Fitting a nanobody to a Streptomyces transcriptional regulator

How does a binder cover a greasy patch while satisfying the charges around it? That was the problem posed by this Streptomyces transcriptional regulator, whose helices presented leucine, alanine and valine amid arginines and acidic residues. Every structure and binding outcome here was computed, not measured.

The target sequence was: MEEGTSESPGYPAGTLEPGDADPFQWDVREDCQVRQILDRIADKWSLLVIALLDNRRLRFTQLRREIDGVSQRMLTVTLRQLERDGLVLRTVYPVVPPRVEYELTPLGATLHATVQSLVRWTEEHQGEVAAAREEYDRRGGGA

The starting nanobody was: QVQLQESGGGLVQAGGSLRLSCAASGNTFSFKYMGWYRQAPGKEREFVAAINSRGGTNYADSVKGRFTISRDNAKNTVYLQMNSLKPEDTAVYYCASILFGYWGQGTQVTVSS

Predicted complex (target, then binder):
Amino acid sequence: MEEGTSESPGYPAGTLEPGDADPFQWDVREDCQVRQILDRIADKWSLLVIALLDNRRLRFTQLRREIDGVSQRMLTVTLRQLERDGLVLRTVYPVVPPRVEYELTPLGATLHATVQSLVRWTEEHQGEVAAAREEYDRRGGGA
Amino acid sequence: QVQLQESGGGLVQAGGSLRLSCAASGNTFSFKYMGWYRQAPGKEREFVAAINSRGGTNYADSVKGRFTISRDNAKNTVYLQMNSLKPEDTAVYYCASILFGYWGQGTQVTVSS
Repeated sequence: MEEGTSESPGYPAGTLEPGDADPFQWDVREDCQVRQILDRIADKWSLLVIALLDNRRLRFTQLRREIDGVSQRMLTVTLRQLERDGLVLRTVYPVVPPRVEYELTPLGATLHATVQSLVRWTEEHQGEVAAAREEYDRRGGGA
Repeated sequence: QVQLQESGGGLVQAGGSLRLSCAASGNTFSFKYMGWYRQAPGKEREFVAAINSRGGTNYADSVKGRFTISRDNAKNTVYLQMNSLKPEDTAVYYCASILFGYWGQGTQVTVSS
């Protein structure tokens, strides 16, 4: 048992905050690959790029045209991160001027399927979530 | 639930035109990224055109200059105007909600020589 090195914090019962004693202790490590992959799903630009590259090869300017509000810098960073993670393939065609296209890798396609399921969940259940918010606000409204 | 229904397919002579429609029902956020795909017999489904909620468009190289995607947000409808049709454009055309992965049942387009 390696006590004291795990950095498992204790905190008083009854004072629990969201994220305190997170059962996903693996996500506090900077080099945790699970956390890094979850960061891609939580990042809206990465999520949109993955969704929009499904069954398509697109150039940078085409992606930027489709993604409202993304800056050139943010799209560049996003594409580099996705390429580094093996989720997006960047292909340079030997023509003049050079043509550069992006597409999902097979690994990226598997992640796309997961993202699509989450997005569908939100569409299917948004009415239930809205009702829960109204009920919460009604009980706590005016507090 | 999102429902997509294509219409406007049919038989047309080479050089002719058709206008496809895709009526969508459901949550308006589901229609932010809409597109048309097509599948010829024995081939994989391929991208044709896409449009975002602001009207930004993208086209496959094979249809650029001949096809135009457009949308009417008040009617929740996406259109594909297909001009200068070729026999190679013969396929089942599908409307899609790209972000959500919802697909219509498809409409047949047949271009005769």

Numbering runs sequentially along each chain, without an antibody scheme. Each step modified the parent, meaning the best design so far.

We begin with I98L+L99H in the binder's CDR3, which was predicted to be strongly destabilizing for binding. In the parent, I98 lay against target L52 and L99 against target V119. The variant could not be placed reliably, perhaps because this hydrophobic patch disfavored a polar histidine, a differently branched neighbor, or both.

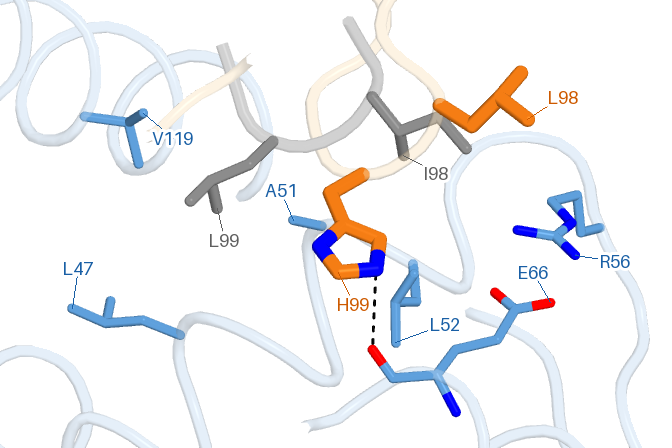
I98L+L99H near target A51, L52 and V119, with old side chains gray, new ones orange and target residues blue. In every panel, a dashed line is a polar contact in that particular model; some don't hold up in repeat predictions, and the text doesn't count them.

Next came R54K+L99I, and predicted affinity was roughly maintained. Lysine stayed against target D68 but lost arginine's salt bridge, while isoleucine traded target V119 for A51 and L52. Binder Y102 also slipped off target R120. The rearrangement brought no clear gain, so the parent stayed.

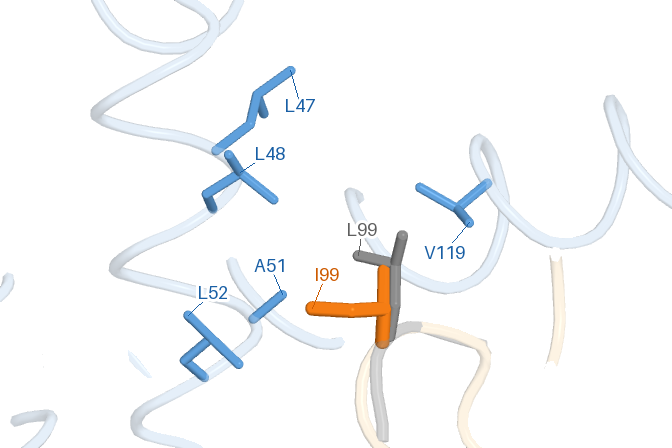
L99I near target A51, L52 and V119.

The N52H+Y102K variant showed greatly reduced binding in the prediction. Binder N52 had hydrogen-bonded to the backbone of target R65 and E66, while Y102 rested on target R120 and hydrogen-bonded to E123. No dependable arrangement emerged. A ring may have spoiled the backbone bonds, or lysine may have been repelled by the arginine.

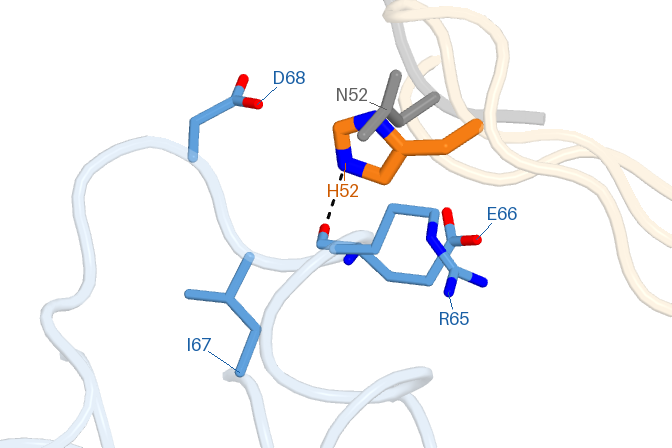
N52H near target R65, E66 and D68.

With R54Y+N58H applied, binding was expected to weaken sharply. Tyrosine could not reproduce the salt bridge to target D68. Binder N58 had nestled against target Q62 and E66, hydrogen-bonding to the Q62 backbone and to R65 and E66. With the variant's position uncertain, either replacement could have been responsible.

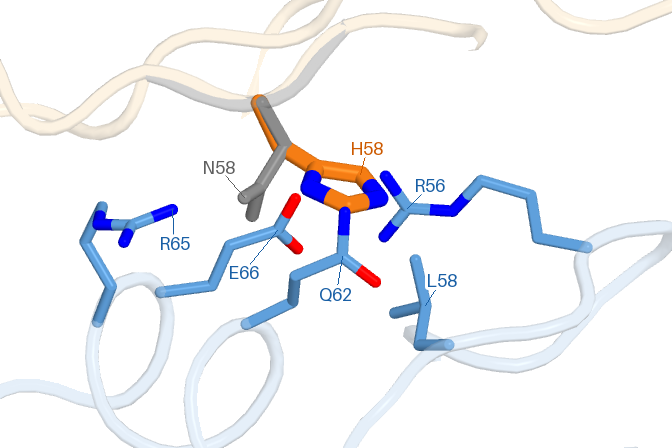
N58H, superimposed on the parent's pose, near target Q62, R65 and E66.

For Y33F+N58K, the computed verdict was strongly destabilizing, with no convincing complex. Binder Y33 had covered target L48 and L52, and phenylalanine kept its ring without the hydroxyl. Lysine might have seemed a partner for target E66, but it was plausibly too long for asparagine's network and too positive beside target R65.

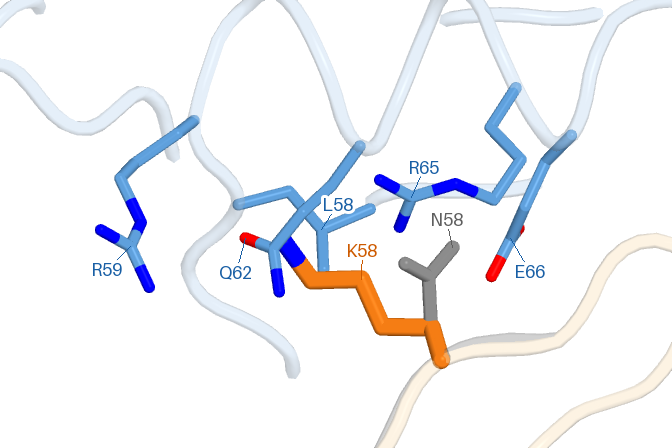
N58K, superimposed on the parent's pose, near target Q62, R65 and E66.

Then came N27D+F100W, and predicted affinity worsened. Binder N27 had hydrogen-bonded to target Q126, and F100 had leaned on target V119 and E123, its backbone bonding to R120. The variant had no settled placement, leaving both the new charge and the larger ring as suspects.

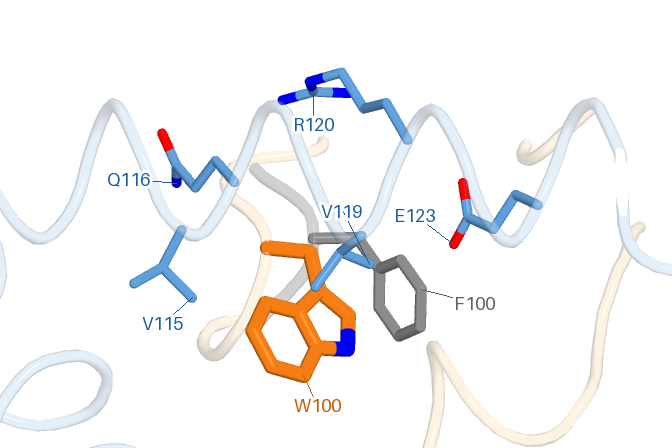
F100W near target V119, R120 and E123.

The R54H+N58L variant showed far weaker modelled binding and could not be positioned with confidence. Histidine, mostly neutral, was probably a poor substitute opposite target D68. Leucine was close to asparagine in size, but its side chain could offer no hydrogen bonds to target Q62, R65 or E66.

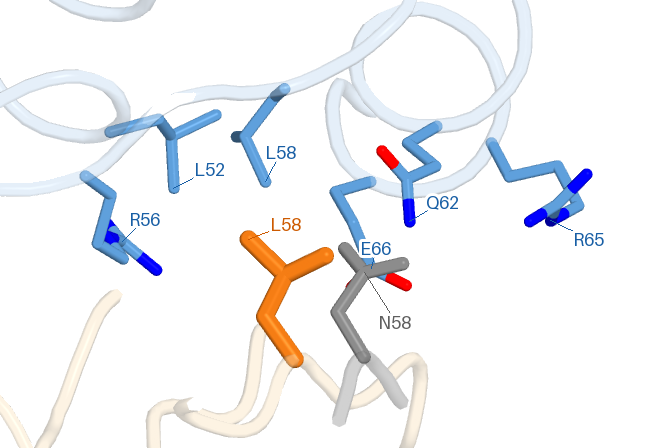
N58L near target Q62, R65 and E66.

Under R54Y+F100H, binding was expected to persist about unchanged, and the parent was kept. Tyrosine touched target D68 without a salt bridge, and histidine preserved phenylalanine's contacts with target V119, R120 and E123. Recall that R54Y had fared badly alongside N58H. Its tolerance here suggested that replacing N58 had been the costly part.

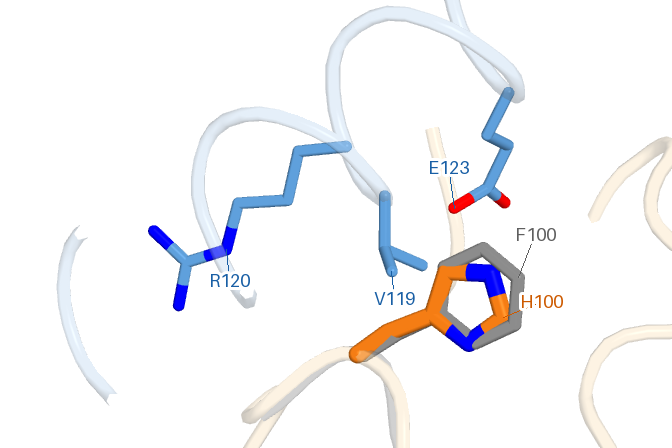
F100H near target V119, R120 and E123.

The T57Q+L99W step was predicted to destabilize binding. Binder T57 had bonded to target R65 through its backbone, which glutamine could in principle also do, while L99 had met target V119. Tryptophan may have been too bulky there, though no trustworthy structure was available to show it.

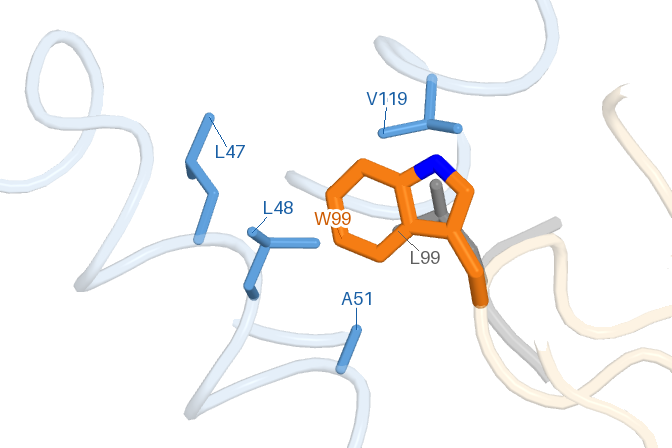
L99W near target L48, A51 and V119.

With T57S+L99I, predicted affinity improved, and this became the parent. Serine only grazed target R65, giving up the backbone bond, and isoleucine settled against target L48 instead of V119. Binder S53 gained a hydrogen bond to target D68 as R54 lost its salt bridge. These exchanges did not clearly explain the gain, and since L99I had been neutral alongside R54K, neither change could claim it alone.

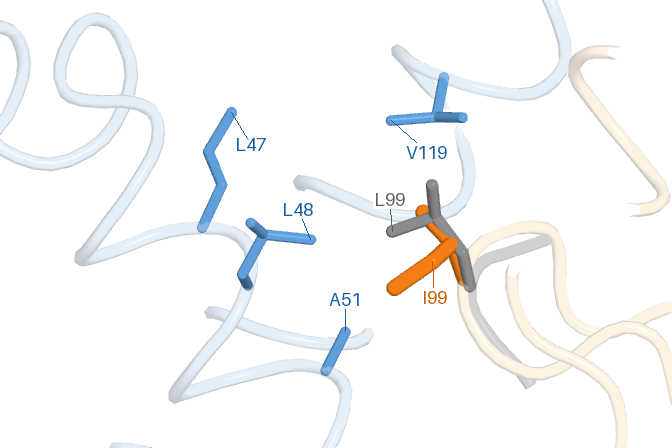
L99I near target L48, A51 and V119.

The N27H+N58H variant showed greatly reduced predicted binding, with no reliable fit. In this parent, N27 merely brushed target E123 and Q126, whereas N58 still hydrogen-bonded to target E66 and the Q62 backbone. Losing that compact amide at 58 again seemed the likelier cause.

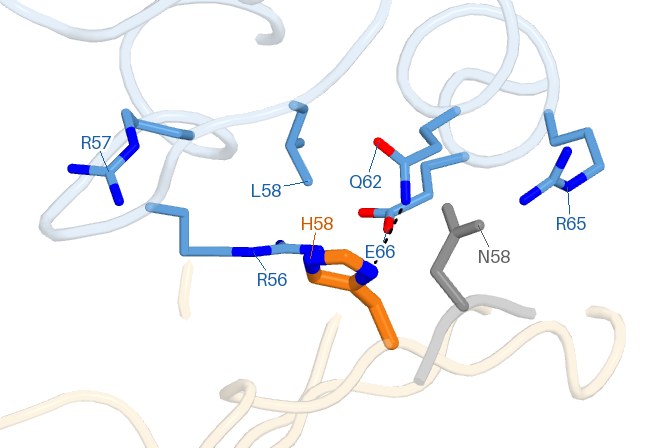
N58H near target Q62, R65 and E66.

When Y33Q+I98F was applied, binding was expected to weaken severely. Binder Y33 had been touching target L48, and I98 target L52. The variant's placement was unresolved, but removing one ring and introducing another may have spoiled the fit around these leucines. Both steps that altered I98 had fared badly, though neither isolated it.

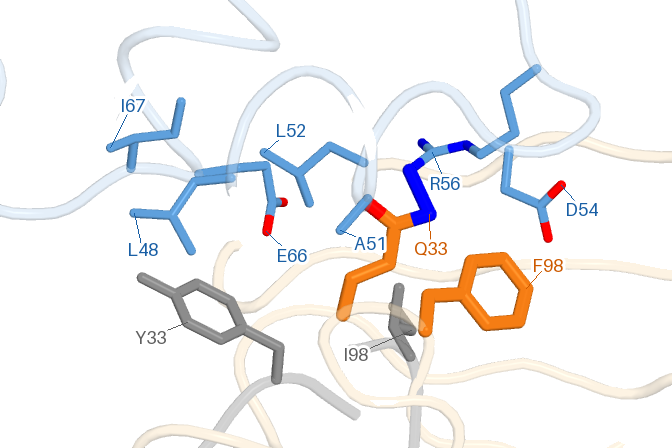
Y33Q+I98F near target L48, A51 and L52.

For A50P+N58P, the computed verdict was destabilizing. Binder position 50 went from skimming target R56 and E66 to resting against R56. Proline 58 met target L58 and Q62 but made none of asparagine's hydrogen bonds. Binder K32 gained a salt bridge to target D68, N52 lost its bond to that residue, and binder K64 escaped the like charge of target R59. The lost hydrogen bonds apparently outweighed the gains.

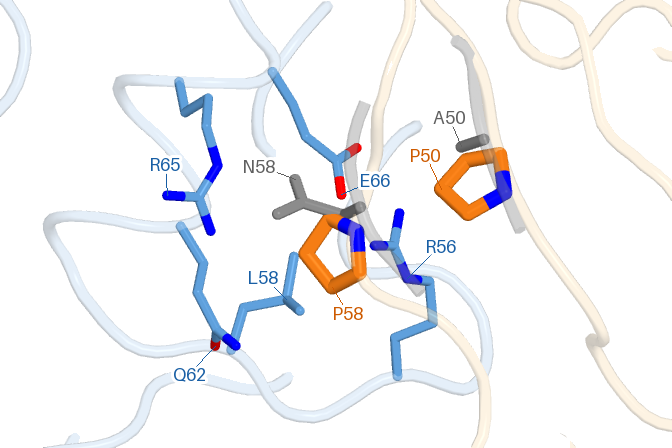
A50P+N58P near target R56, L58, Q62 and E66.

Next came F29Y+Y33H in CDR1, and predicted affinity improved, making this the parent. F29 had lacked a steady partner, but tyrosine reached target E123 and Q126. Histidine 33 exchanged contact with target L48 for L52 and E66, hydrogen-bonding to both the side chain and backbone of E66. Binder I99 picked up target A51, while V2 lost target E123 and S53 its bond to target D68. A small polar ring plausibly suited this boundary between grease and charge, although the two changes were never separated.

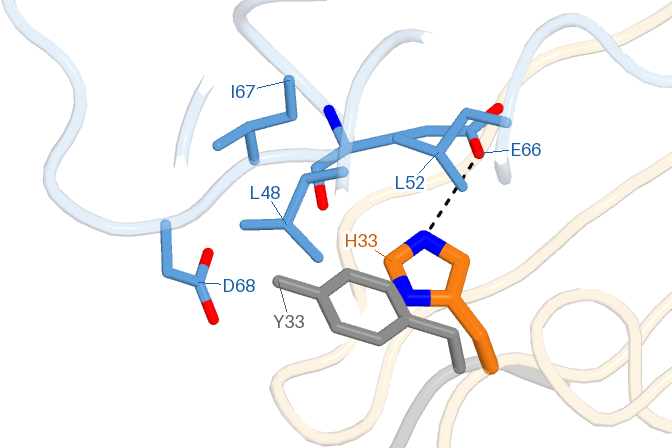
Y33H near target L48, L52 and E66.

The I99L+F100L variant showed reduced modelled binding. Leucine 99 met target L48 in place of A51 and V119. Leucine 100 retained phenylalanine's contacts and also lay against target R120, but binder Y102 lost its packing and hydrogen bond with target E123. The cost may therefore have fallen partly on an unchanged neighbor.

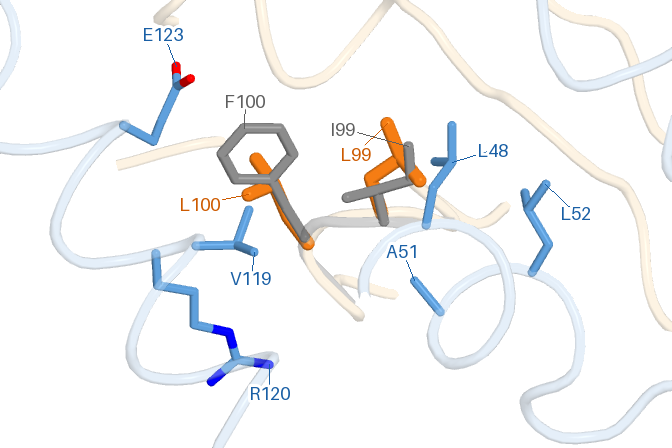
I99L+F100L near target L48, V119, R120 and E123.

With F100Q+G101Q applied, binding was expected to weaken. The old contacts at both positions survived, Q100 added a hydrogen bond to target E123, and Q101 bonded to target D54 while touching H112 and Q116. Yet binder Y102 again lost its hold on target E123. That loss, or the price of stripping water from two amides, may have outweighed the additions.

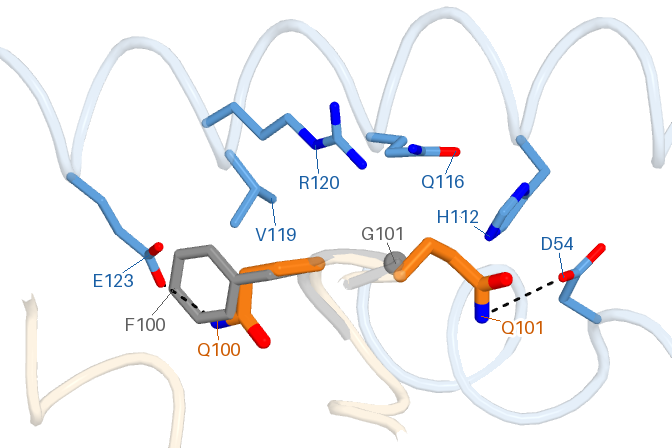
F100Q+G101Q near target D54, Q116, R120 and E123.

The best design overall thus carried F29Y+Y33H+T57S+L99I. It was predicted to bind far better than the start, with moderate confidence in its modelled interface.

Its sequence was: QVQLQESGGGLVQAGGSLRLSCAASGNTYSFKHMGWYRQAPGKEREFVAAINSRGGSNYADSVKGRFTISRDNAKNTVYLQMNSLKPEDTAVYYCASIIFGYWGQGTQVTVSS

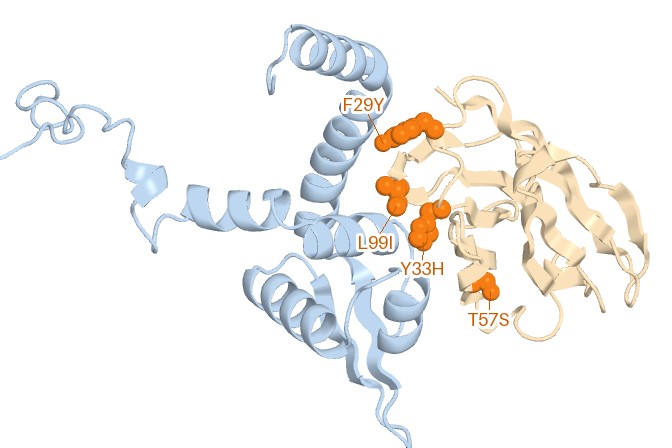
The final complex, with the target pale blue, the binder pale orange and side chains differing from the start as orange spheres.

So what did this target want? At the hydrophobic patch, the predictions favored medium-sized aliphatic side chains at binder 98 and 99, with I99 against target A51 and V119. Beside them, they favored rings at binder 29, 100 and 102 along the target helix bearing R120, E123 and Q126, with the backbones of F100 and G101 bonding to target R120.

On the polar side, they favored compact hydrogen-bonding groups: binder H33, N52 and especially N58, gathered around target E66. Binder R54 paired with target D68 in the final model but appeared replaceable. From the framework, Y37 and F47 lay against target R56 and D61 paired with target R59 and R99, although none of these was varied.

Because changes always came in pairs, the cautions remain inferences. The predictions argued against replacing binder N58, putting large or polar rings at 98 and 99, and buying new contacts at the expense of Y102's hold on target E123.